Shaping an antibody interface against NEDD8

This site on human NEDD8, a ubiquitin-like protein, posed a mixed chemical problem. A binder had to cover nonpolar side chains on a sheet and a neighbouring loop while accommodating charged arginines and the exposed backbone of the C-terminal tail. All structures and binding outcomes described here were computed, not measured.

The target sequence: MLIKVKTLTGKEIEIDIEPTDKVERIKERVEEKEGIPPQQQRLIYSGKQMNDEKTAADYKILGGSVLHLVLALRGG

The starting antibody Fv: VH: EVQLVQSGAEVKKPGSSVKVSCKASGYTFDRYYVHWVRQAPGQGLEWIGEILPHYGYTKYNQKFKDRATLTVDKSTSTAYMELSSLRSEDTAVYYCARIESIVLPGVLGVWGQGTLVTVSS VL: DIQMTQSPSSVSASVGDRVTITCKASQSISSYLAWYQQKPGKSPKLLIYKANNLASGVPSRFSDSGSGTDFTLTISSLQPEDFATYFCQQTYDTPPTFGGGTKVEIK

Folding the sequences together gives this model.
Amino acid sequence: MLIKVKTLTGKEIEIDIEPTDKVERIKERVEEKEGIPPQQQRLIYSGKQMNDEKTAADYKILGGSVLHLVLALRGG
Amino acid sequence: EVQLVQSGAEVKKPGSSVKVSCKASGYTFDRYYVHWVRQAPGQGLEWIGEILPHYGYTKYNQKFKDRATLTVDKSTSTAYMELSSLRSEDTAVYYCARIESIVLPGVLGVWGQGTLVTVSS
Amino acid sequence: DIQMTQSPSSVSASVGDRVTITCKASQSISSYLAWYQQKPGKSPKLLIYKANNLASGVPSRFSDSGSGTDFTLTISSLQPEDFATYFCQQTYDTPPTFGGGTKVEIK
């Protein structure tokens, strides 16, 4: 299913994912398109920061869903 | 044009708390992390934490995690740093700073003028 | 935490001198290093970020070099307005940590 990832700069990218994909895999697809290391990515859906070990299905993500991306310090 | 204006100097007793304000103007407040950094007299810089106003996300230096609280008021474009259980070694100038760019985590491009907090008995 | 060790702690120099300041990280930080200038009674000012990117309005006499653990700030020809304290900062990992500072003084 196709989803959008939107940055605070207003840039949008589309990625194709499966409901069983973990958030860490979604971050890898963002890296493929934008060159941003997953460790610097903070993904947000429905106002919640997403956990790398959860799946798209765990967050009820569907085709046409919009995820928000912010860059963050590593660690912490 | 982009400005961070901090609240005035404070004199506090040990064991009390201080809340420093940082009023932002000239940019879209919600989109940029605000960091807090302190500098003891004649010493270097020490990072306290960061907050992203849009989501309220925080990270803290572990040294301060139990005593520092970062908040924002988006309606007034103001960031706050509260430090509790003050001790004499907390005497420092406290700075707020905004990241230079949304794509540069931790790189501090715009700084407030600083707020001196003096902790003495 | 990643420790940042700056040297020298101070340097006495004359206008026109080449000044070199070093910053060493306790582990690799790739190129995630920033440099700040601070004058007495003033806030720090960003000079350089992420491997030789000059901040807006910073003169070209400022440059840095290095990657991994060893970094150098160079002022190619020191000017009167450059007498200040300089700090490095790693932005690789949380908490972002600063070097102890290098004071550049009039000889």

Binder residues carry H: for the heavy chain or L: for the light chain, and target residues have no prefix. Numbering is sequential along each chain, not by an antibody scheme. Initially, CDR-H2 lay against I44 and V70, while CDR-H3 and CDR-L3 followed the stretch from L71 to G76. Each variant was made from the best design so far, called the baseline.

The replacement L:T91D put an acid in CDR-L3, where threonine had grazed L73. The variant's affinity was estimated to be close to that of the baseline, and it was not kept. Aspartate also only grazed L73, suggesting that this position contributed little.

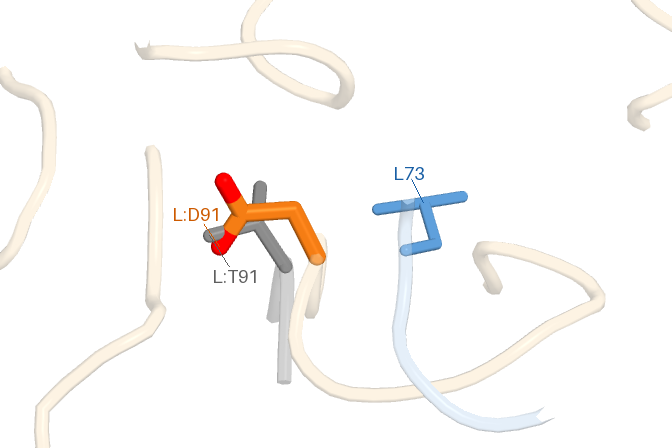
L:T91D is shown beside L73, with the old side chain gray, the new one orange and target residues blue. These views use one predicted model apiece and draw its polar contacts as dashes; the text follows the consensus of the predictions, so the two can differ.

H:I102G removed a CDR-H3 side chain that had lightly touched L8, T9 and L71. The binder's predicted hold was essentially unchanged, and the baseline stood. Glycine retained only a faint contact with T9, so the isoleucine had probably supplied little at this stage.

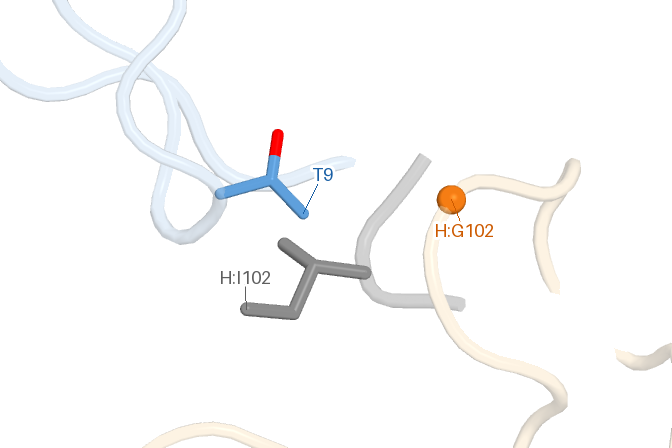
H:I102G is shown near T9, with the old binder laid onto the new pose.

H:Y57L and H:V103L came together. The CDR-H2 tyrosine had rested against R42, I44 and Q49 and hydrogen-bonded to the Q49 backbone, while the CDR-H3 valine had rested against L71. Compared with the baseline, the variant's modelled affinity was higher, and both replacements were kept. H:L57 merely brushed I44 and Q49, as H:L103 did T9 and L71. These sparser contacts did not explain the gain, and neither replacement could be credited alone.

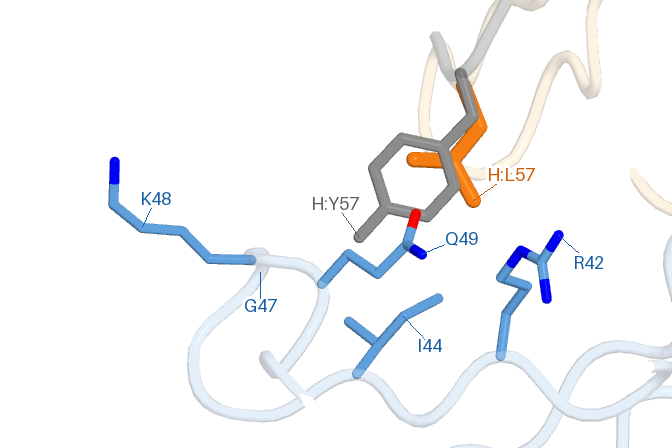
H:Y57L is shown with R42, I44, G47, K48 and Q49.

H:H54Y enlarged a CDR-H2 ring that had scarcely reached L8. Engagement was predicted to remain steady, so histidine stayed. The tyrosine and H:R31 both settled against L8, but extra coverage of this loop apparently offered no net benefit.

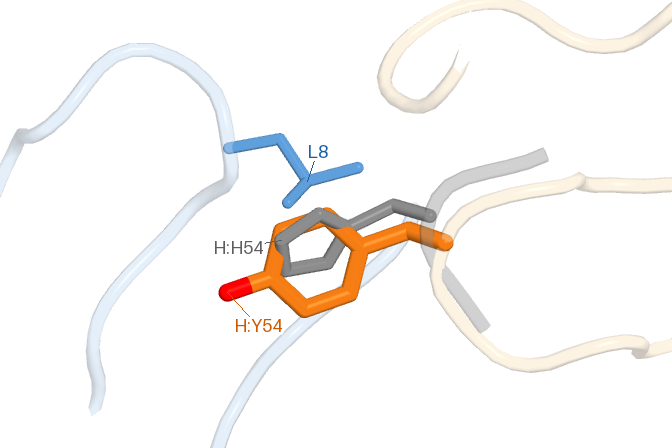
H:H54Y is shown beside L8.

The next variant combined H:R31N, H:Y55F and L:T94S. The CDR-H1 arginine had grazed L8, the tyrosine had covered I44, H68 and V70, and the threonine had touched G76 and hydrogen-bonded to the R74 backbone. With these replacements the complex was expected to form more readily, and all were carried forward. Asparagine lay against L8, phenylalanine kept the tyrosine's partners, and serine met L73 while preserving the bond between its backbone and that of R74. Smaller side chains may have allowed a closer fit, although their individual effects were not separated.

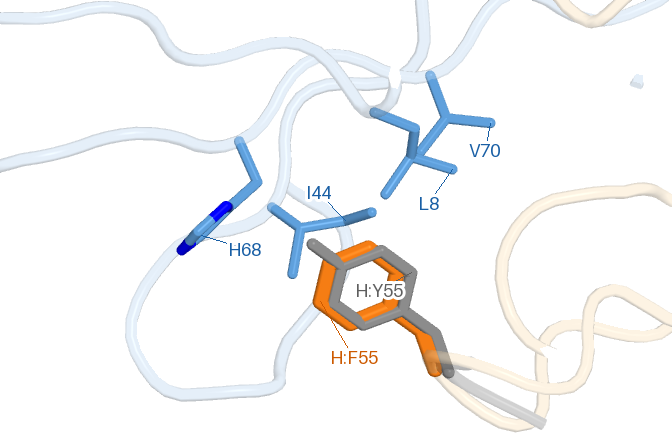
H:Y55F is shown among L8, I44, H68 and V70.

H:N31R, H:I102S and L:T91H altered an asparagine lying against L8, an isoleucine now seated on L8 and T9, and the threonine near L73. The variant was predicted to bind more weakly than the baseline and was dropped. Arginine contacted L8 and T9 and hydrogen-bonded to the L8 backbone, but serine only skimmed T9 and L71, and histidine scarcely reached L73. Lost nonpolar packing, here and at I44 and V70, may have outweighed the new bond.

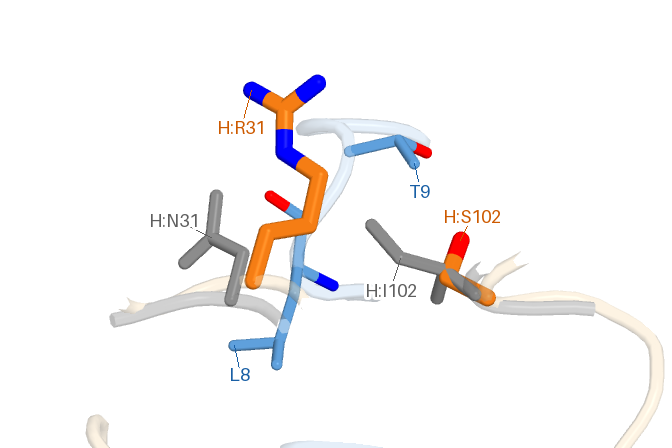
H:N31R and H:I102S are shown with L8 and T9.

L:T91W placed a bulky ring where threonine had brushed L73. Affinity was estimated to be near that of the baseline, which was retained. Even tryptophan hardly touched L73, and new hydrogen bonds from H:K59 to the G76 backbone and from L:Y32 to Q40 seemed to bring no net advantage.

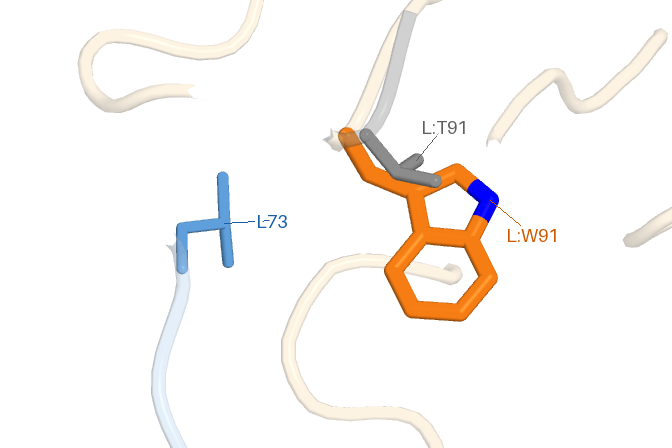
L:T91W is shown beside L73.

L:D93S removed a CDR-L3 charge that had been in marginal contact with L73 and R74. In this variant the binder's computed hold was slightly stronger, making it the baseline. Serine lay against R74. A small neutral residue perhaps fitted there more easily than a strongly hydrated carboxylate, despite the arginine's positive charge.

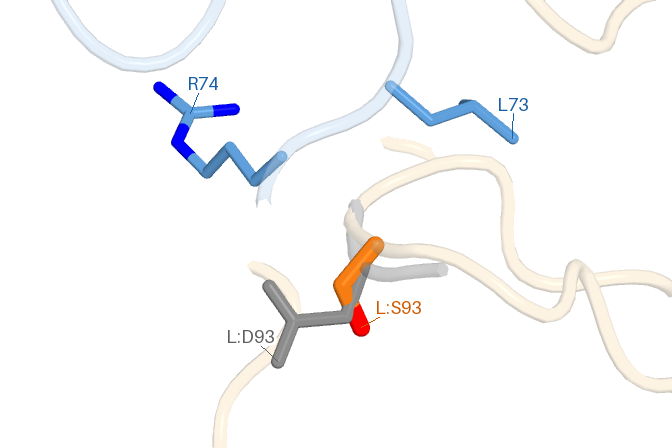
L:D93S is shown with L73 and R74.

H:L103S and L:T91D replaced a leucine now resting on L71 and the threonine at the edge of L73. Predicted affinity seemed the same as the baseline's, and neither was kept. Both new residues only grazed those partners. Elsewhere, H:E50 formed a salt bridge with R42, and H:Y33 hydrogen-bonded to R42 and the L71 backbone, possibly offsetting lost packing at L8, L71 and L73.

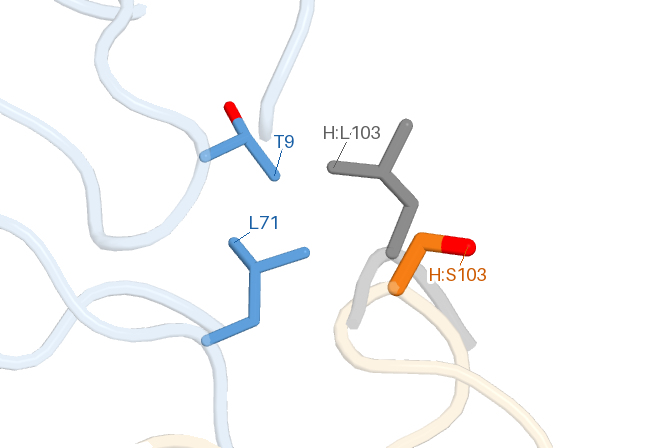
H:L103S is shown with T9 and L71.

H:K59Y exchanged a CDR-H2 lysine that had touched G76 and hydrogen-bonded to the G75 backbone. Modelled engagement remained steady, and lysine stayed. Tyrosine kept the G76 contact and bonded to R42 and Q49 instead, which looked like an even trade of polar partners.

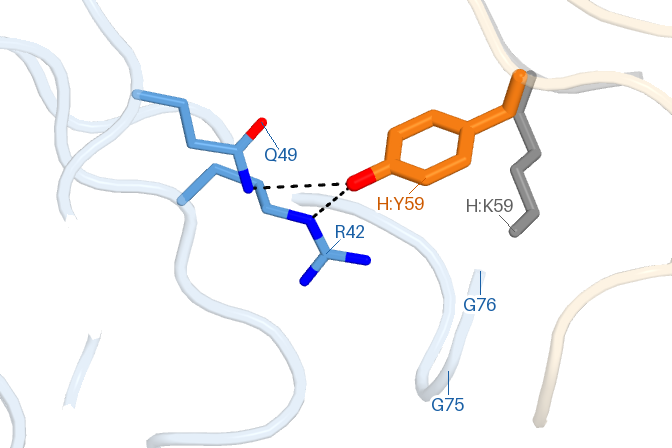
H:K59Y is shown with R42, Q49, G75 and G76.

H:H54K, L:N52G and L:P96L changed a histidine against L8, a CDR-L2 asparagine without a stable target contact, and a proline against L73. The complex was expected to form about as readily as before, leaving the baseline in place. Lysine still met L8, leucine still met L73, and glycine found no lasting partner. The hydrocarbon portions of the new side chains probably substituted for the old rings.

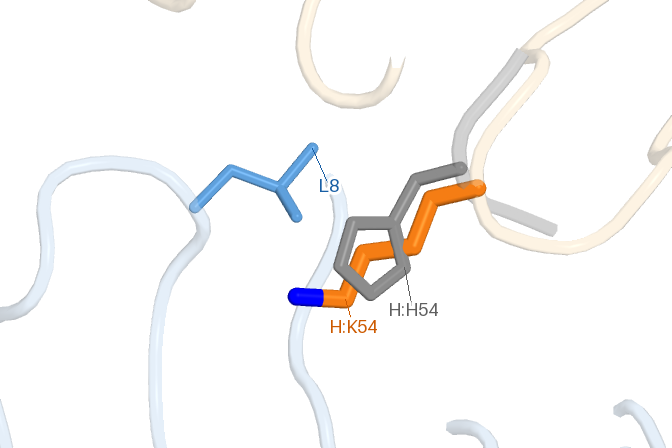
H:H54K is shown beside L8.

L:T91H was then tried alone, at the threonine bordering L73. Binding was predicted to be on par with the baseline, so threonine remained. Histidine likewise made only a glancing contact. This suggested that the earlier loss involving it had come from H:N31R, H:I102S or the combination, though the baseline had since changed slightly.

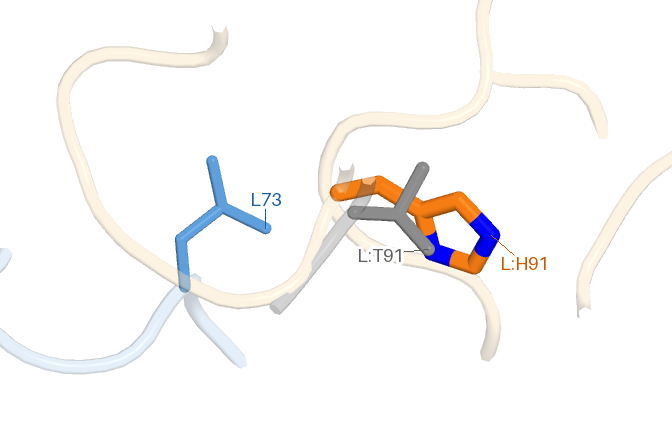
L:T91H is shown beside L73.

H:I99P, L:T91H and L:S93D replaced a CDR-H3 isoleucine with no consistent target contact, the threonine near L73 and the serine against R74. Estimated affinity was close to the baseline's, and none was adopted. Proline and histidine stayed peripheral, while aspartate formed a salt bridge with R74. Contacts from H:K59 and L:S94 to the tail disappeared, perhaps cancelling any benefit of the charge pair.

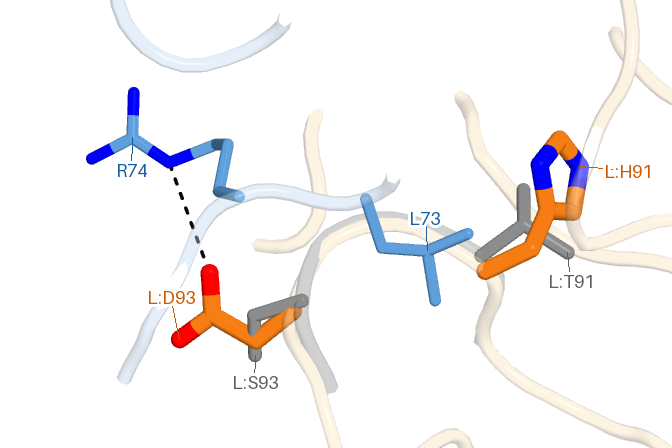
L:S93D and L:T91H are shown with L73 and R74.

H:H54M substituted a flexible nonpolar chain for the histidine on L8. The binder's modelled hold was about unchanged, and the baseline stood. Methionine lay against L8 as tyrosine and lysine had, implying that this contact required no particular chemistry.

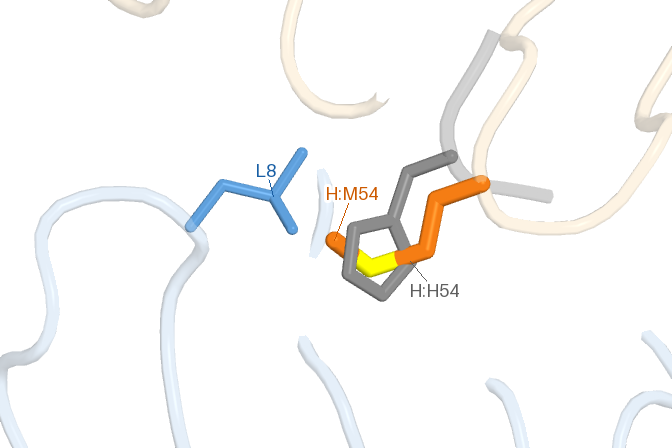
H:H54M is shown beside L8.

L:S93T added a methyl group to the serine against R74. Computed affinity appeared the same as the baseline's, so serine stayed. Threonine only skimmed L73 and R74, but H:Y33 and H:E50 gained polar contacts with R42, which may have compensated.

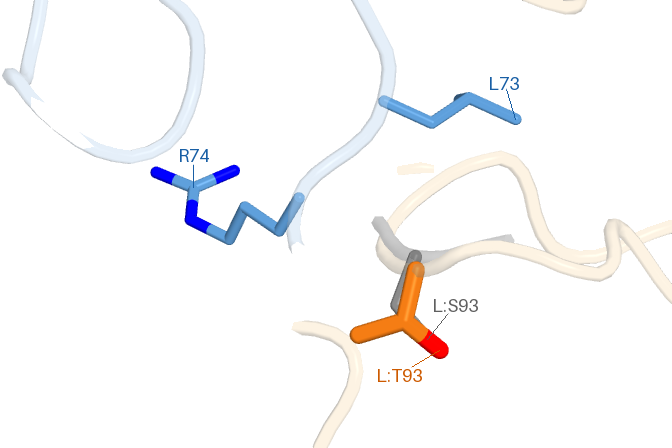
L:S93T is shown with L73 and R74.

H:I102S, H:G106L and L:S93W changed the isoleucine on L8 and T9, a CDR-H3 glycine grazing L73, and the serine on R74. Engagement was predicted to fade sharply, and the variant was discarded. No reliable bound arrangement emerged, so new contacts could not be assigned. Lost packing, crowding near the tail or a distorted CDR-H3 were all possible causes.

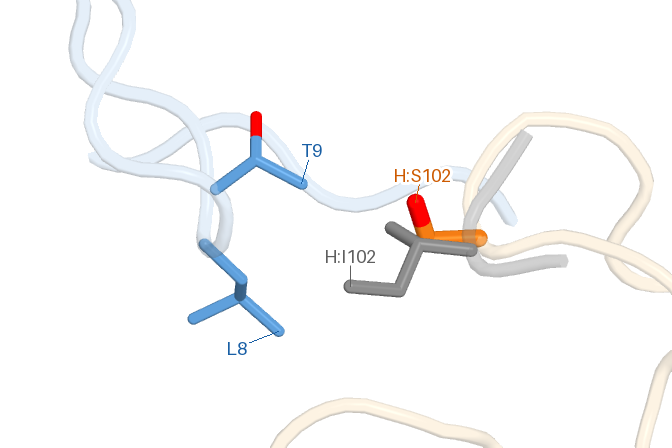
H:I102S is shown with L8 and T9.

H:Y33F removed the hydroxyl from a CDR-H1 ring resting on V70. With this replacement the complex was predicted to form more readily, and it was kept. Phenylalanine stayed on V70, which H:L57 now contacted too. Burying a hydroxyl costs interactions with water, so a plain ring probably suited this nonpolar surface better.

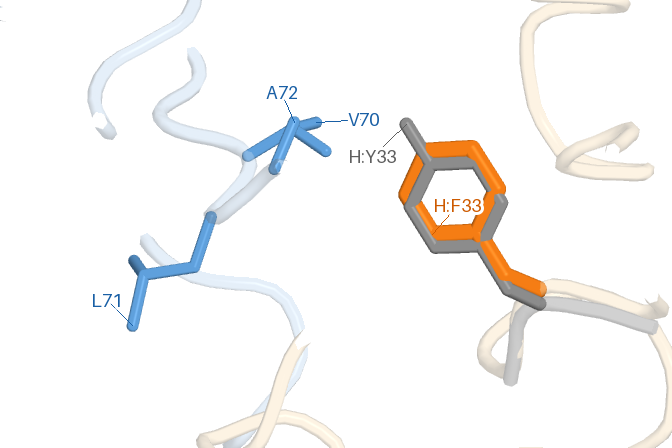
H:Y33F is shown with V70, L71 and A72.

That variant was the best overall, with predicted binding far better than that of the start. It carried H:R31N, H:Y33F, H:Y55F, H:Y57L, H:V103L, L:D93S and L:T94S, and its interface was modelled with confidence.

Its sequence: VH: EVQLVQSGAEVKKPGSSVKVSCKASGYTFDNYFVHWVRQAPGQGLEWIGEILPHFGLTKYNQKFKDRATLTVDKSTSTAYMELSSLRSEDTAVYYCARIESILLPGVLGVWGQGTLVTVSS VL: DIQMTQSPSSVSASVGDRVTITCKASQSISSYLAWYQQKPGKSPKLLIYKANNLASGVPSRFSDSGSGTDFTLTISSLQPEDFATYFCQQTYSSPPTFGGGTKVEIK

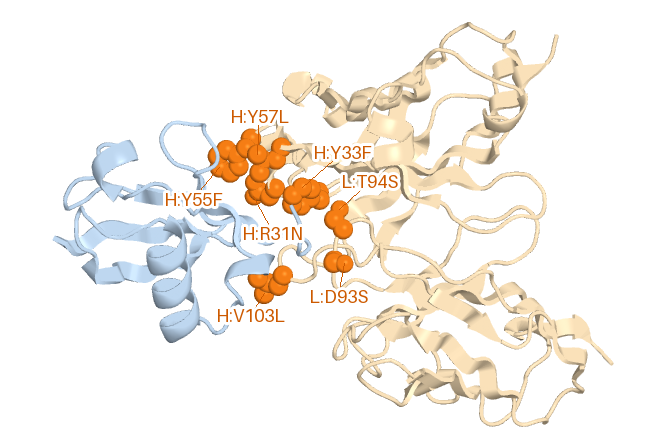
The whole complex is shown with the target pale blue, the binder pale orange and side chains differing from the start as orange spheres.

Taken together, the predictions favored nonpolar cover for the sheet around I44, H68 and V70, supplied by H:F33, H:L52, H:F55 and H:L57. Among these, only phenylalanine at H:33 was isolated as an improvement. The L8 and T9 loop was met by H:N31, H:I102 and a tolerant H:54, while nonpolar H:L103, H:P105 and L:P96 lined L71 to L73. Along the tail, the favored design used the backbones of L:Y92 and L:S94 to bond with R74, small serines at L:93 and L:94, and H:K59 against G76.

The predictions gave no reason to enlarge or charge L:91, or to pursue salt bridges with R42 or R74, which appeared without net gain. They argued for caution over bulk at H:106 and L:93 and over serine at H:102. That serine occurred in both variants predicted to bind more weakly, although it was never tried alone and glycine had been tolerated there in the starting design.